Designing a minibinder against C.SfoIP

An arginine on a helix of the bacterial protein C.SfoIP stood out at this site, because the starting binder, an 84-residue minibinder, met it with both hydrophobic packing and a salt bridge. Nothing here was measured: the structures and the effects on binding are all predictions.

Target sequence: MSEEPILKAFGKKMYSLRIELKLSQEQVAERAQLDRTYVSSVERGQRNVSLLNICKLAAALEVTPESLLANLGEYYE

Starting binder: SMTKEEVLKAAKDYLAELKELEAKAEEPFKSIIEVEIEVVEAQIEVLESPKVDDTLVEAVESDFPGAIEDFEAEMEQAAKELAQ

This is the structural model for those sequences.
Amino acid sequence: MSEEPILKAFGKKMYSLRIELKLSQEQVAERAQLDRTYVSSVERGQRNVSLLNICKLAAALEVTPESLLANLGEYYE
Amino acid sequence: SMTKEEVLKAAKDYLAELKELEAKAEEPFKSIIEVEIEVVEAQIEVLESPKVDDTLVEAVESDFPGAIEDFEAEMEQAAKELAQ
Repeated sequence: MSEEPILKAFGKKMYSLRIELKLSQEQVAERAQLDRTYVSSVERGQRNVSLLNICKLAAALEVTPESLLANLGEYYE
Repeated sequence: SMTKEEVLKAAKDYLAELKELEAKAEEPFKSIIEVEIEVVEAQIEVLESPKVDDTLVEAVESDFPGAIEDFEAEMEQAAKELAQ
């Protein structure tokens, strides 16, 4: 888990965007048509995310896939 | 539904339990517990933010597992996924 910094960074960015929208993990999961436990696992850096699921999460978070993946270095550490 | 103060107290109590669990844990569980601690610390930060409102409190409450036993079950599943 700590050996996969990109997954942790993605999870932190997803969390930040979700909190800006004032959404729960369950609400994001419903929008993305994913399980709430999947969303929780991604935010915790515990799961590598498929391209398809990146697109679903981007839509749920009201951003483009490009924006979701951009500047992940801002979320390291 | 809980008030901000009730959610905040529950989160701080849970954080204390997580720290006790982390102190006794070995890998891979110790790393998983550290991430959960960071998540709960972030939740507390949101609840203590001057920008907090009832909608954010409800979101944090919805995300919160509520008990250490529920986390222990999730921790075992996370360890399996990381081993893949």

That arginine, target R44, was contacted by V35, E36 and V39 on binder helix 2. Elsewhere, binder E38, D53 and D63 paired with target K8, K22 and R18, respectively. Each variant was built on the best design so far, the reference, and its mutations were kept only if it was predicted to be better.

1. The binder was changed by E36R and A59K, and predicted binding was severely impaired. Binder E36 had formed the salt bridge to target R44, while A59 on binder helix 3 had rested against target S24. The variant had no reliable pose. An arginine facing an arginine probably caused repulsion, but the two mutations were not separated.

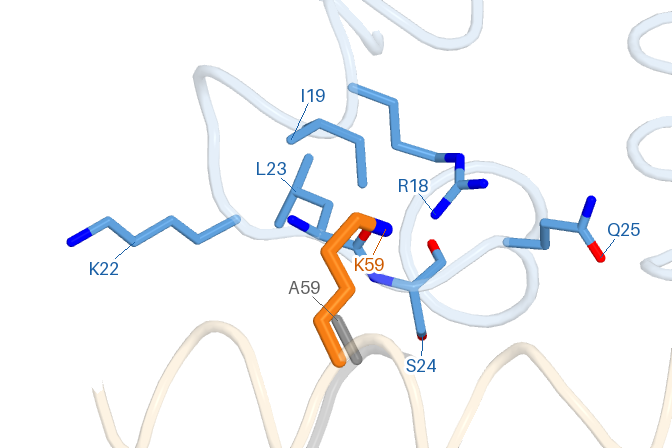
A59K laid onto the earlier pose near target R18, K22 and S24, with the old side chain gray, the new one orange and target residues blue. Each close-up shows one of several predicted models, with close polar atoms joined by dashes; only those that persist from model to model count as bonds in the text.

2. With K51E in place, the binder was predicted to outbind the reference, and replaced it. Neither residue at this loop position touched the target steadily, but the pose shifted. Binder V46 and A59 gained packing against target I19 and L23, and binder A67 gained a backbone hydrogen bond to target R44. Binder A78, E81 and L82 lost their contacts with target Q46 and R47. A more negative binder may simply have suited this basic site.

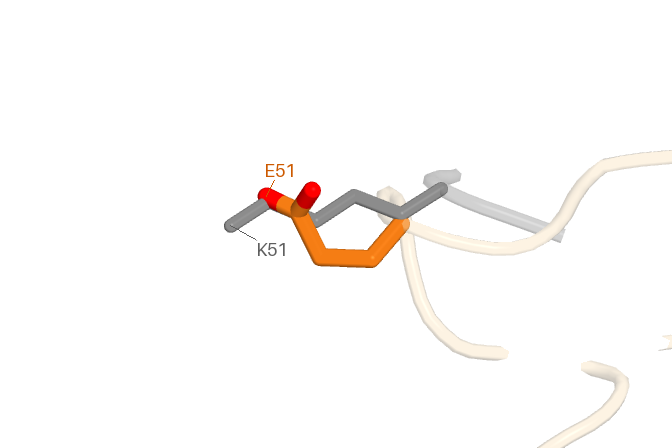
K51E, with no target residue close enough to draw.

3. For predicted binding, L56K with D70E was highly detrimental. On helix 3, binder L56 had packed against target I19 and K22, and binder D70 had made a salt bridge to target R36 and a hydrogen bond to target S40. No convincing complex emerged. Lysine beside lysine seems the likelier culprit, although the longer acid may also have fitted poorly.

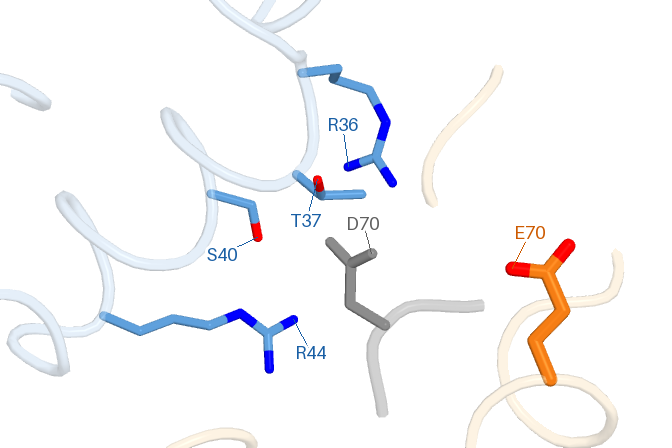
D70E laid onto the earlier pose near target R36, T37, S40 and R44.

4. Under L56D alone, computed affinity dropped sharply, and the binder could not be placed with confidence. Aspartate might have paired with target K22, so the result suggests that this position needed nonpolar surface against the hydrocarbon stem of that lysine and against target I19.

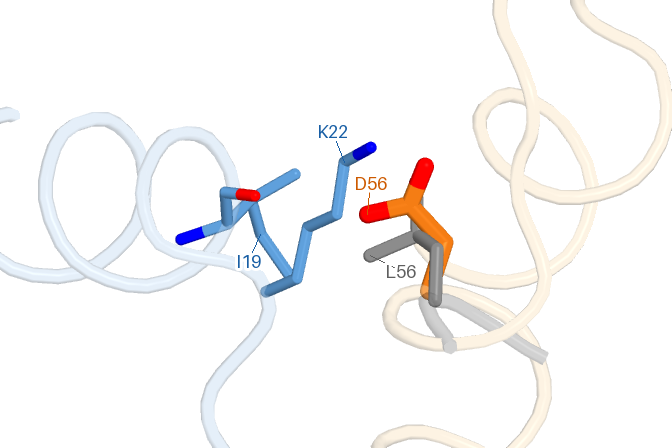
L56D laid onto the earlier pose beside target I19 and K22.

5. The mutation G66Y impaired predicted binding. The helix 3 glycine had only grazed target R36, whereas tyrosine lay against target R44 in a shifted pose. Binder D70 lost its bonds to target R36 and S40, and binder A67 lost its bond to target R44. The bulky ring apparently displaced more than it contributed.

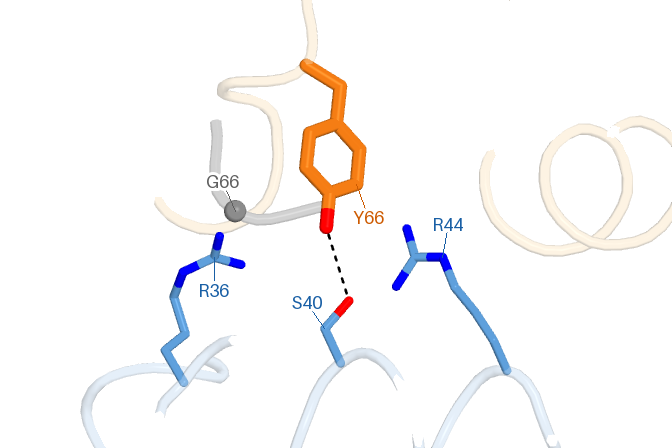
G66Y near target R36, S40 and R44, with the old binder laid onto the new pose.

6. With S31D and D63K in place, the binder was predicted to fall far short of the reference. Binder S31 on helix 2 had merely brushed target M1. Binder D63 on helix 3 had paired with target R18, packed against target S24 and Q25, and hydrogen-bonded to the Q25 backbone. No dependable pose remained, plausibly because such a well-connected acid was reversed, though neither mutation was tested alone.

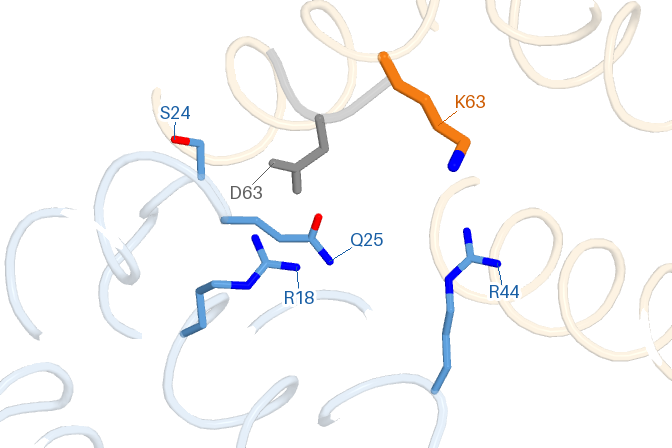
D63K laid onto the earlier pose near target R18, S24, Q25 and R44.

7. For modelled binding, V39S was strongly detrimental. The valine had packed against target R44, and with serine the binder found no clear docking position. An arginine offers a flat face and a hydrocarbon stem, which a small polar side chain probably covered poorly.

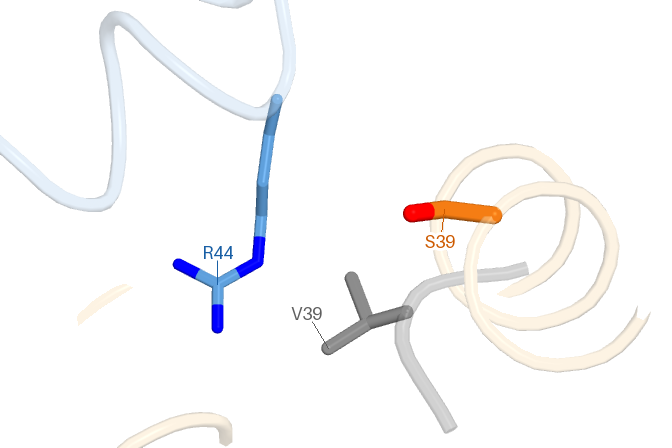
V39S beside target R44.

8. Under E38R, expected affinity moved far downward. The salt bridge from binder helix 2 to target K8 gave way to two positive charges close together, and binder E74 lost its hydrogen bond to target Q46. Attraction turning into repulsion is the simplest reading.

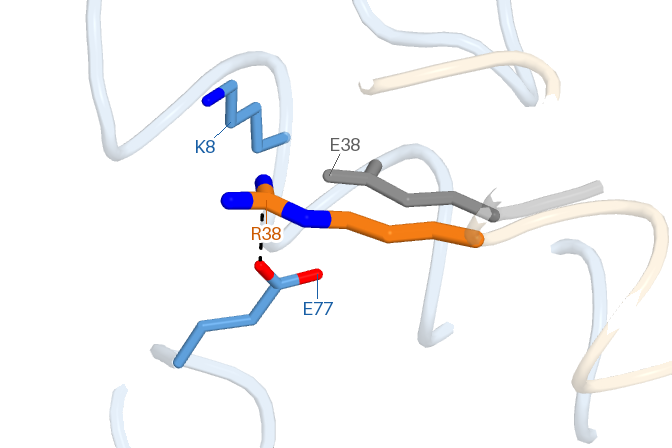
E38R near target K8 and E77.

9. The binder received D53Q and D70K, and a large predicted impairment followed. Binder D53, in a loop, had paired with target K22, and binder D70 with target R36. The modelled complex became unreliable. Neutralizing one acid and reversing the other presumably removed both salt bridges, but their shares of the loss are unknown.

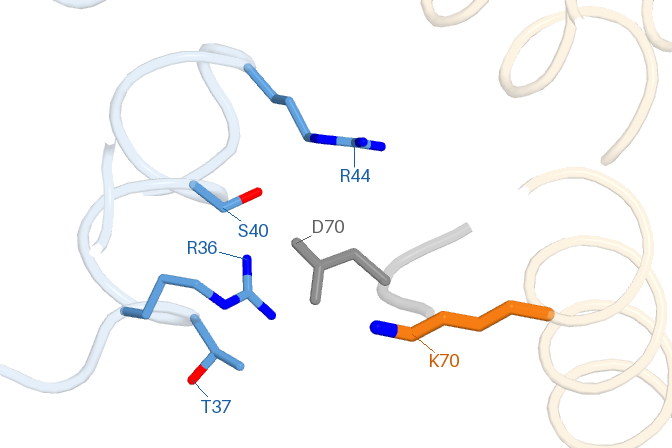
D70K laid onto the earlier pose near target R36, T37, S40 and R44.

10. Carrying E74Q, the binder was predicted to outbind the reference, so this mutation joined K51E. Both side chains at this helix 3 position hydrogen-bonded to target Q46, leaving the gain unexplained by the contacts. An amide can both donate and accept hydrogen bonds, which may suit a neutral glutamine partner.

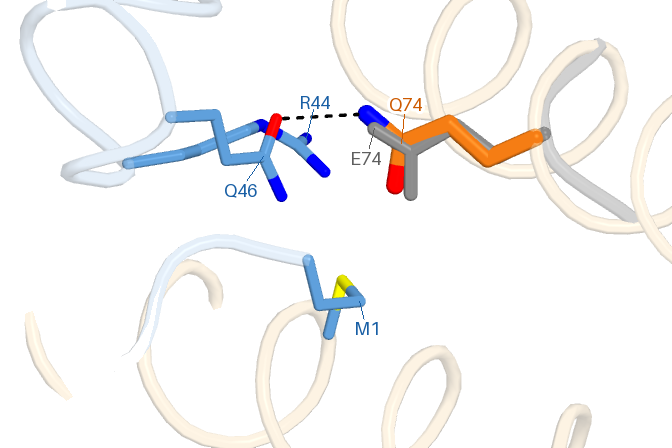
E74Q near target M1, R44 and Q46.

11. For computed binding, V39L with A67E was very harmful. Leucine still packed against target R44, but binder position 67 on helix 3 lost its backbone bond to that arginine. In the shifted pose, binder E38 gained a salt bridge to target K12, while binder A42 and V46 lost contacts with target Y15 and binder D70 lost its salt bridge to target R36. Extra bulk from either mutation could have pushed the helices out of register.

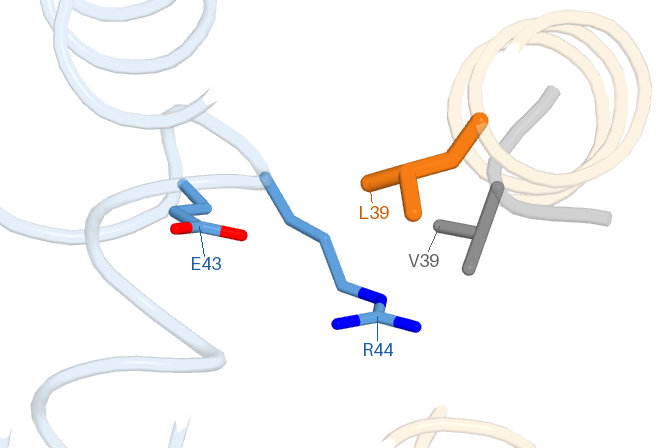
V39L near target E43 and R44.

12. Under L56E and A67E, predicted affinity fell steeply. Binder L56 had lain against target I19 and K22, and binder A67 had bonded to target R44, but the variant gave no trustworthy pose. This fits the earlier trouble with charge at binder position 56, without isolating it.

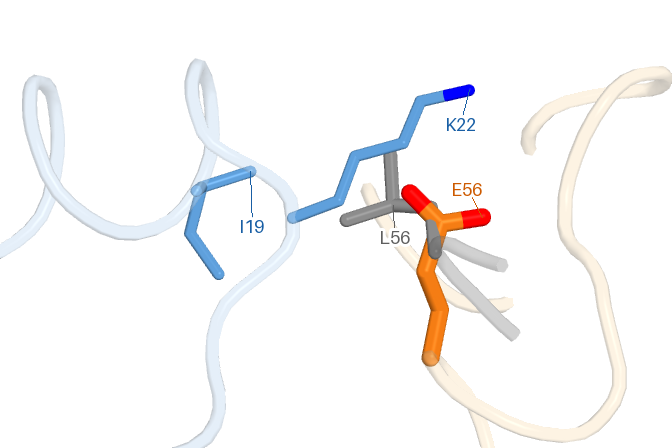
L56E beside target I19 and K22.

13. The binder was changed by E45K, and modelled binding suffered badly. This helix 2 glutamate had no steady target contact, yet with lysine the pose became uncertain. No direct contact explains that, though added positive charge near a basic surface might.

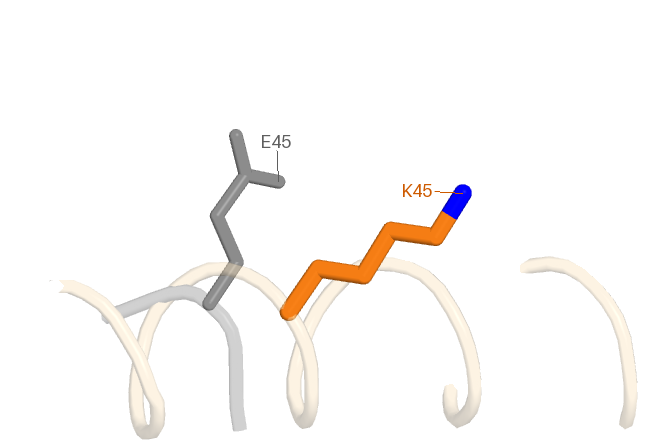
E45K, with no target residue near enough to show.

14. With E58K in place, the binder was predicted to underperform the reference by a wide margin. Neither residue at this helix 3 position engaged the target steadily. The pose moved nonetheless, costing binder A42 its backbone bond to target Y15 and binder V46 its packing against target Y15 and I19. Longer-range electrostatics again seem plausible.

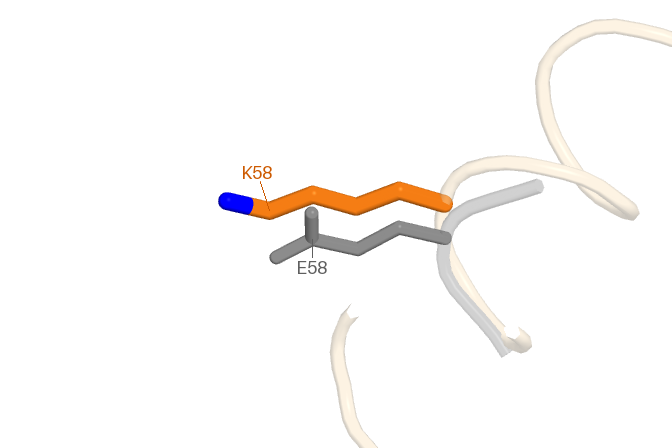
E58K, with no target residue within drawing range.

15. For predicted binding, I32M was severely detrimental. Both isoleucine and methionine at this helix 2 position packed against target M1, so the contacts offer no explanation. The branched, less flexible isoleucine may have supported the binder's own packing better.

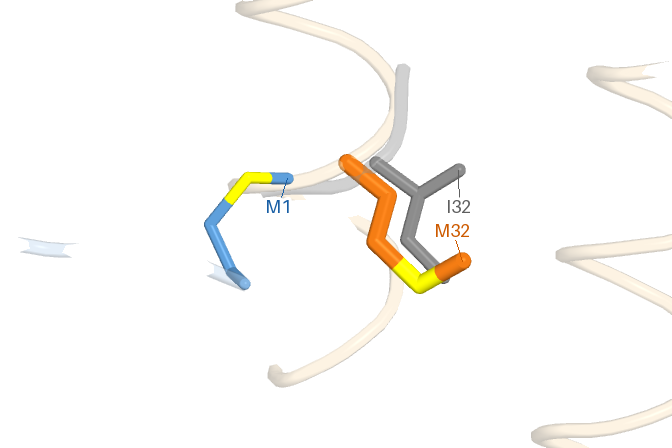
I32M beside target M1.

16. Under L56E alone, computed affinity plunged. Where leucine had met target I19 and K22, glutamate left no credible pose, so this mutation needed no help from A67E to do harm. It fared as poorly as the shorter aspartate, pointing again to a need for nonpolar character.

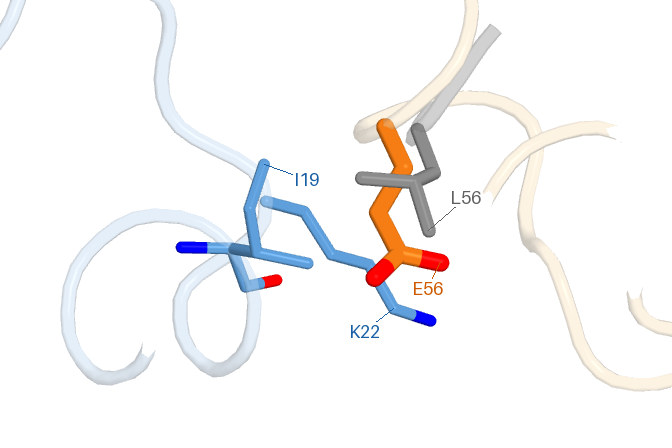
L56E laid onto the earlier pose beside target I19 and K22.

17. The binder took A11V and A59T, which enhanced predicted binding, and both were carried forward. Binder position 11 on helix 1 made no steady target contact before or after. At binder position 59, packing against target L23 and S24 gave way to a hydrogen bond to the target K22 backbone. Binder V46 lost touch with target Y15, and binder L56 with target I19. The threonine hydroxyl is an appealing explanation, but the valine could have helped through the fold.

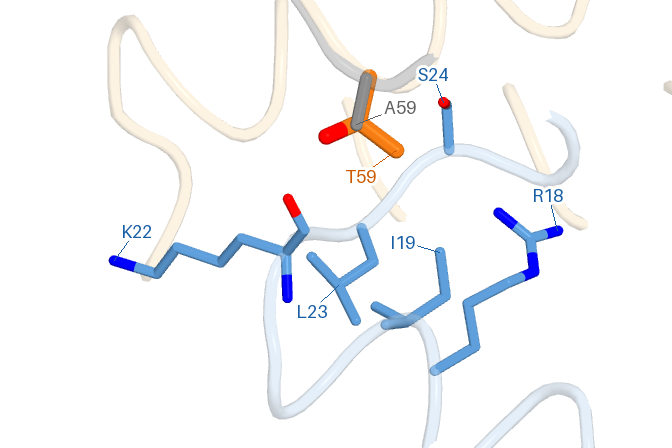
A59T near target R18, I19, K22, L23 and S24.

18. With G66S in place, the binder was predicted to roughly match the reference, which was retained. Serine packed against target R36, which glycine had hardly reached, while binder A67 lost its backbone bond to target R44. These changes may have cancelled, with the small serine fitting more easily than tyrosine had.

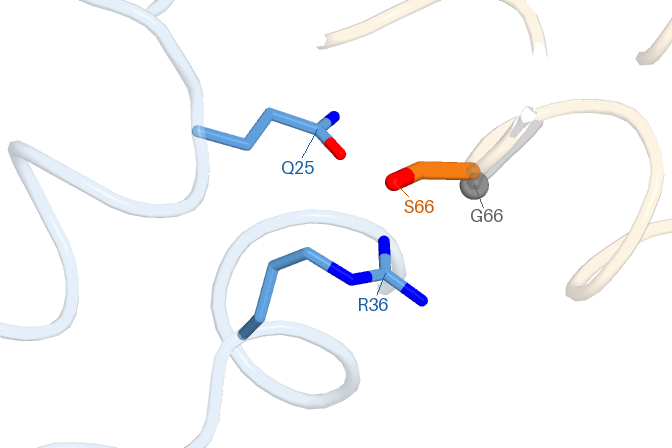
G66S near target Q25 and R36.

The best design overall was variant 17, carrying A11V, K51E, A59T and E74Q. It was predicted to bind far better than the start, with a confidently modelled interface.

Final binder: SMTKEEVLKAVKDYLAELKELEAKAEEPFKSIIEVEIEVVEAQIEVLESPEVDDTLVETVESDFPGAIEDFEAQMEQAAKELAQ

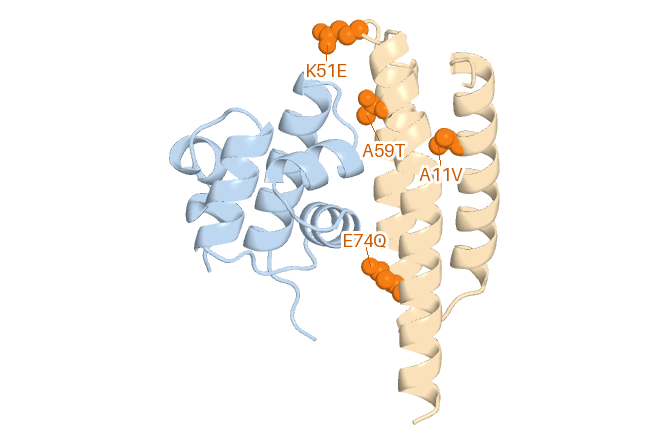
The whole final complex, with the target pale blue, the binder pale orange and side chains that differ from the start as orange spheres.

The predictions favored an acidic binder that met this basic site with helices 2 and 3 and the loop between them. Binder E36, E38, D53 and D63 paired with target R44, K8, K22 and R18, respectively, and binder E69 and D70 with target R36. Of these acids, only E38 was tested alone. Nonpolar side chains filled in between: binder V35 and V39 against target R44, A42 against target Y15, V46 against target I19, and L56 against target K22. Neutral hydrogen bonding was favored at binder Q74, facing target Q46, and possibly at binder T59, facing the target K22 backbone.

The predictions argued against turning binder acids into lysine or arginine, even away from direct contact. They also disfavored charge at binder position 56, serine at 39, methionine at 32 and a large ring at 66. The favored pattern was negative charge around the interface, with its hydrophobic patches left intact.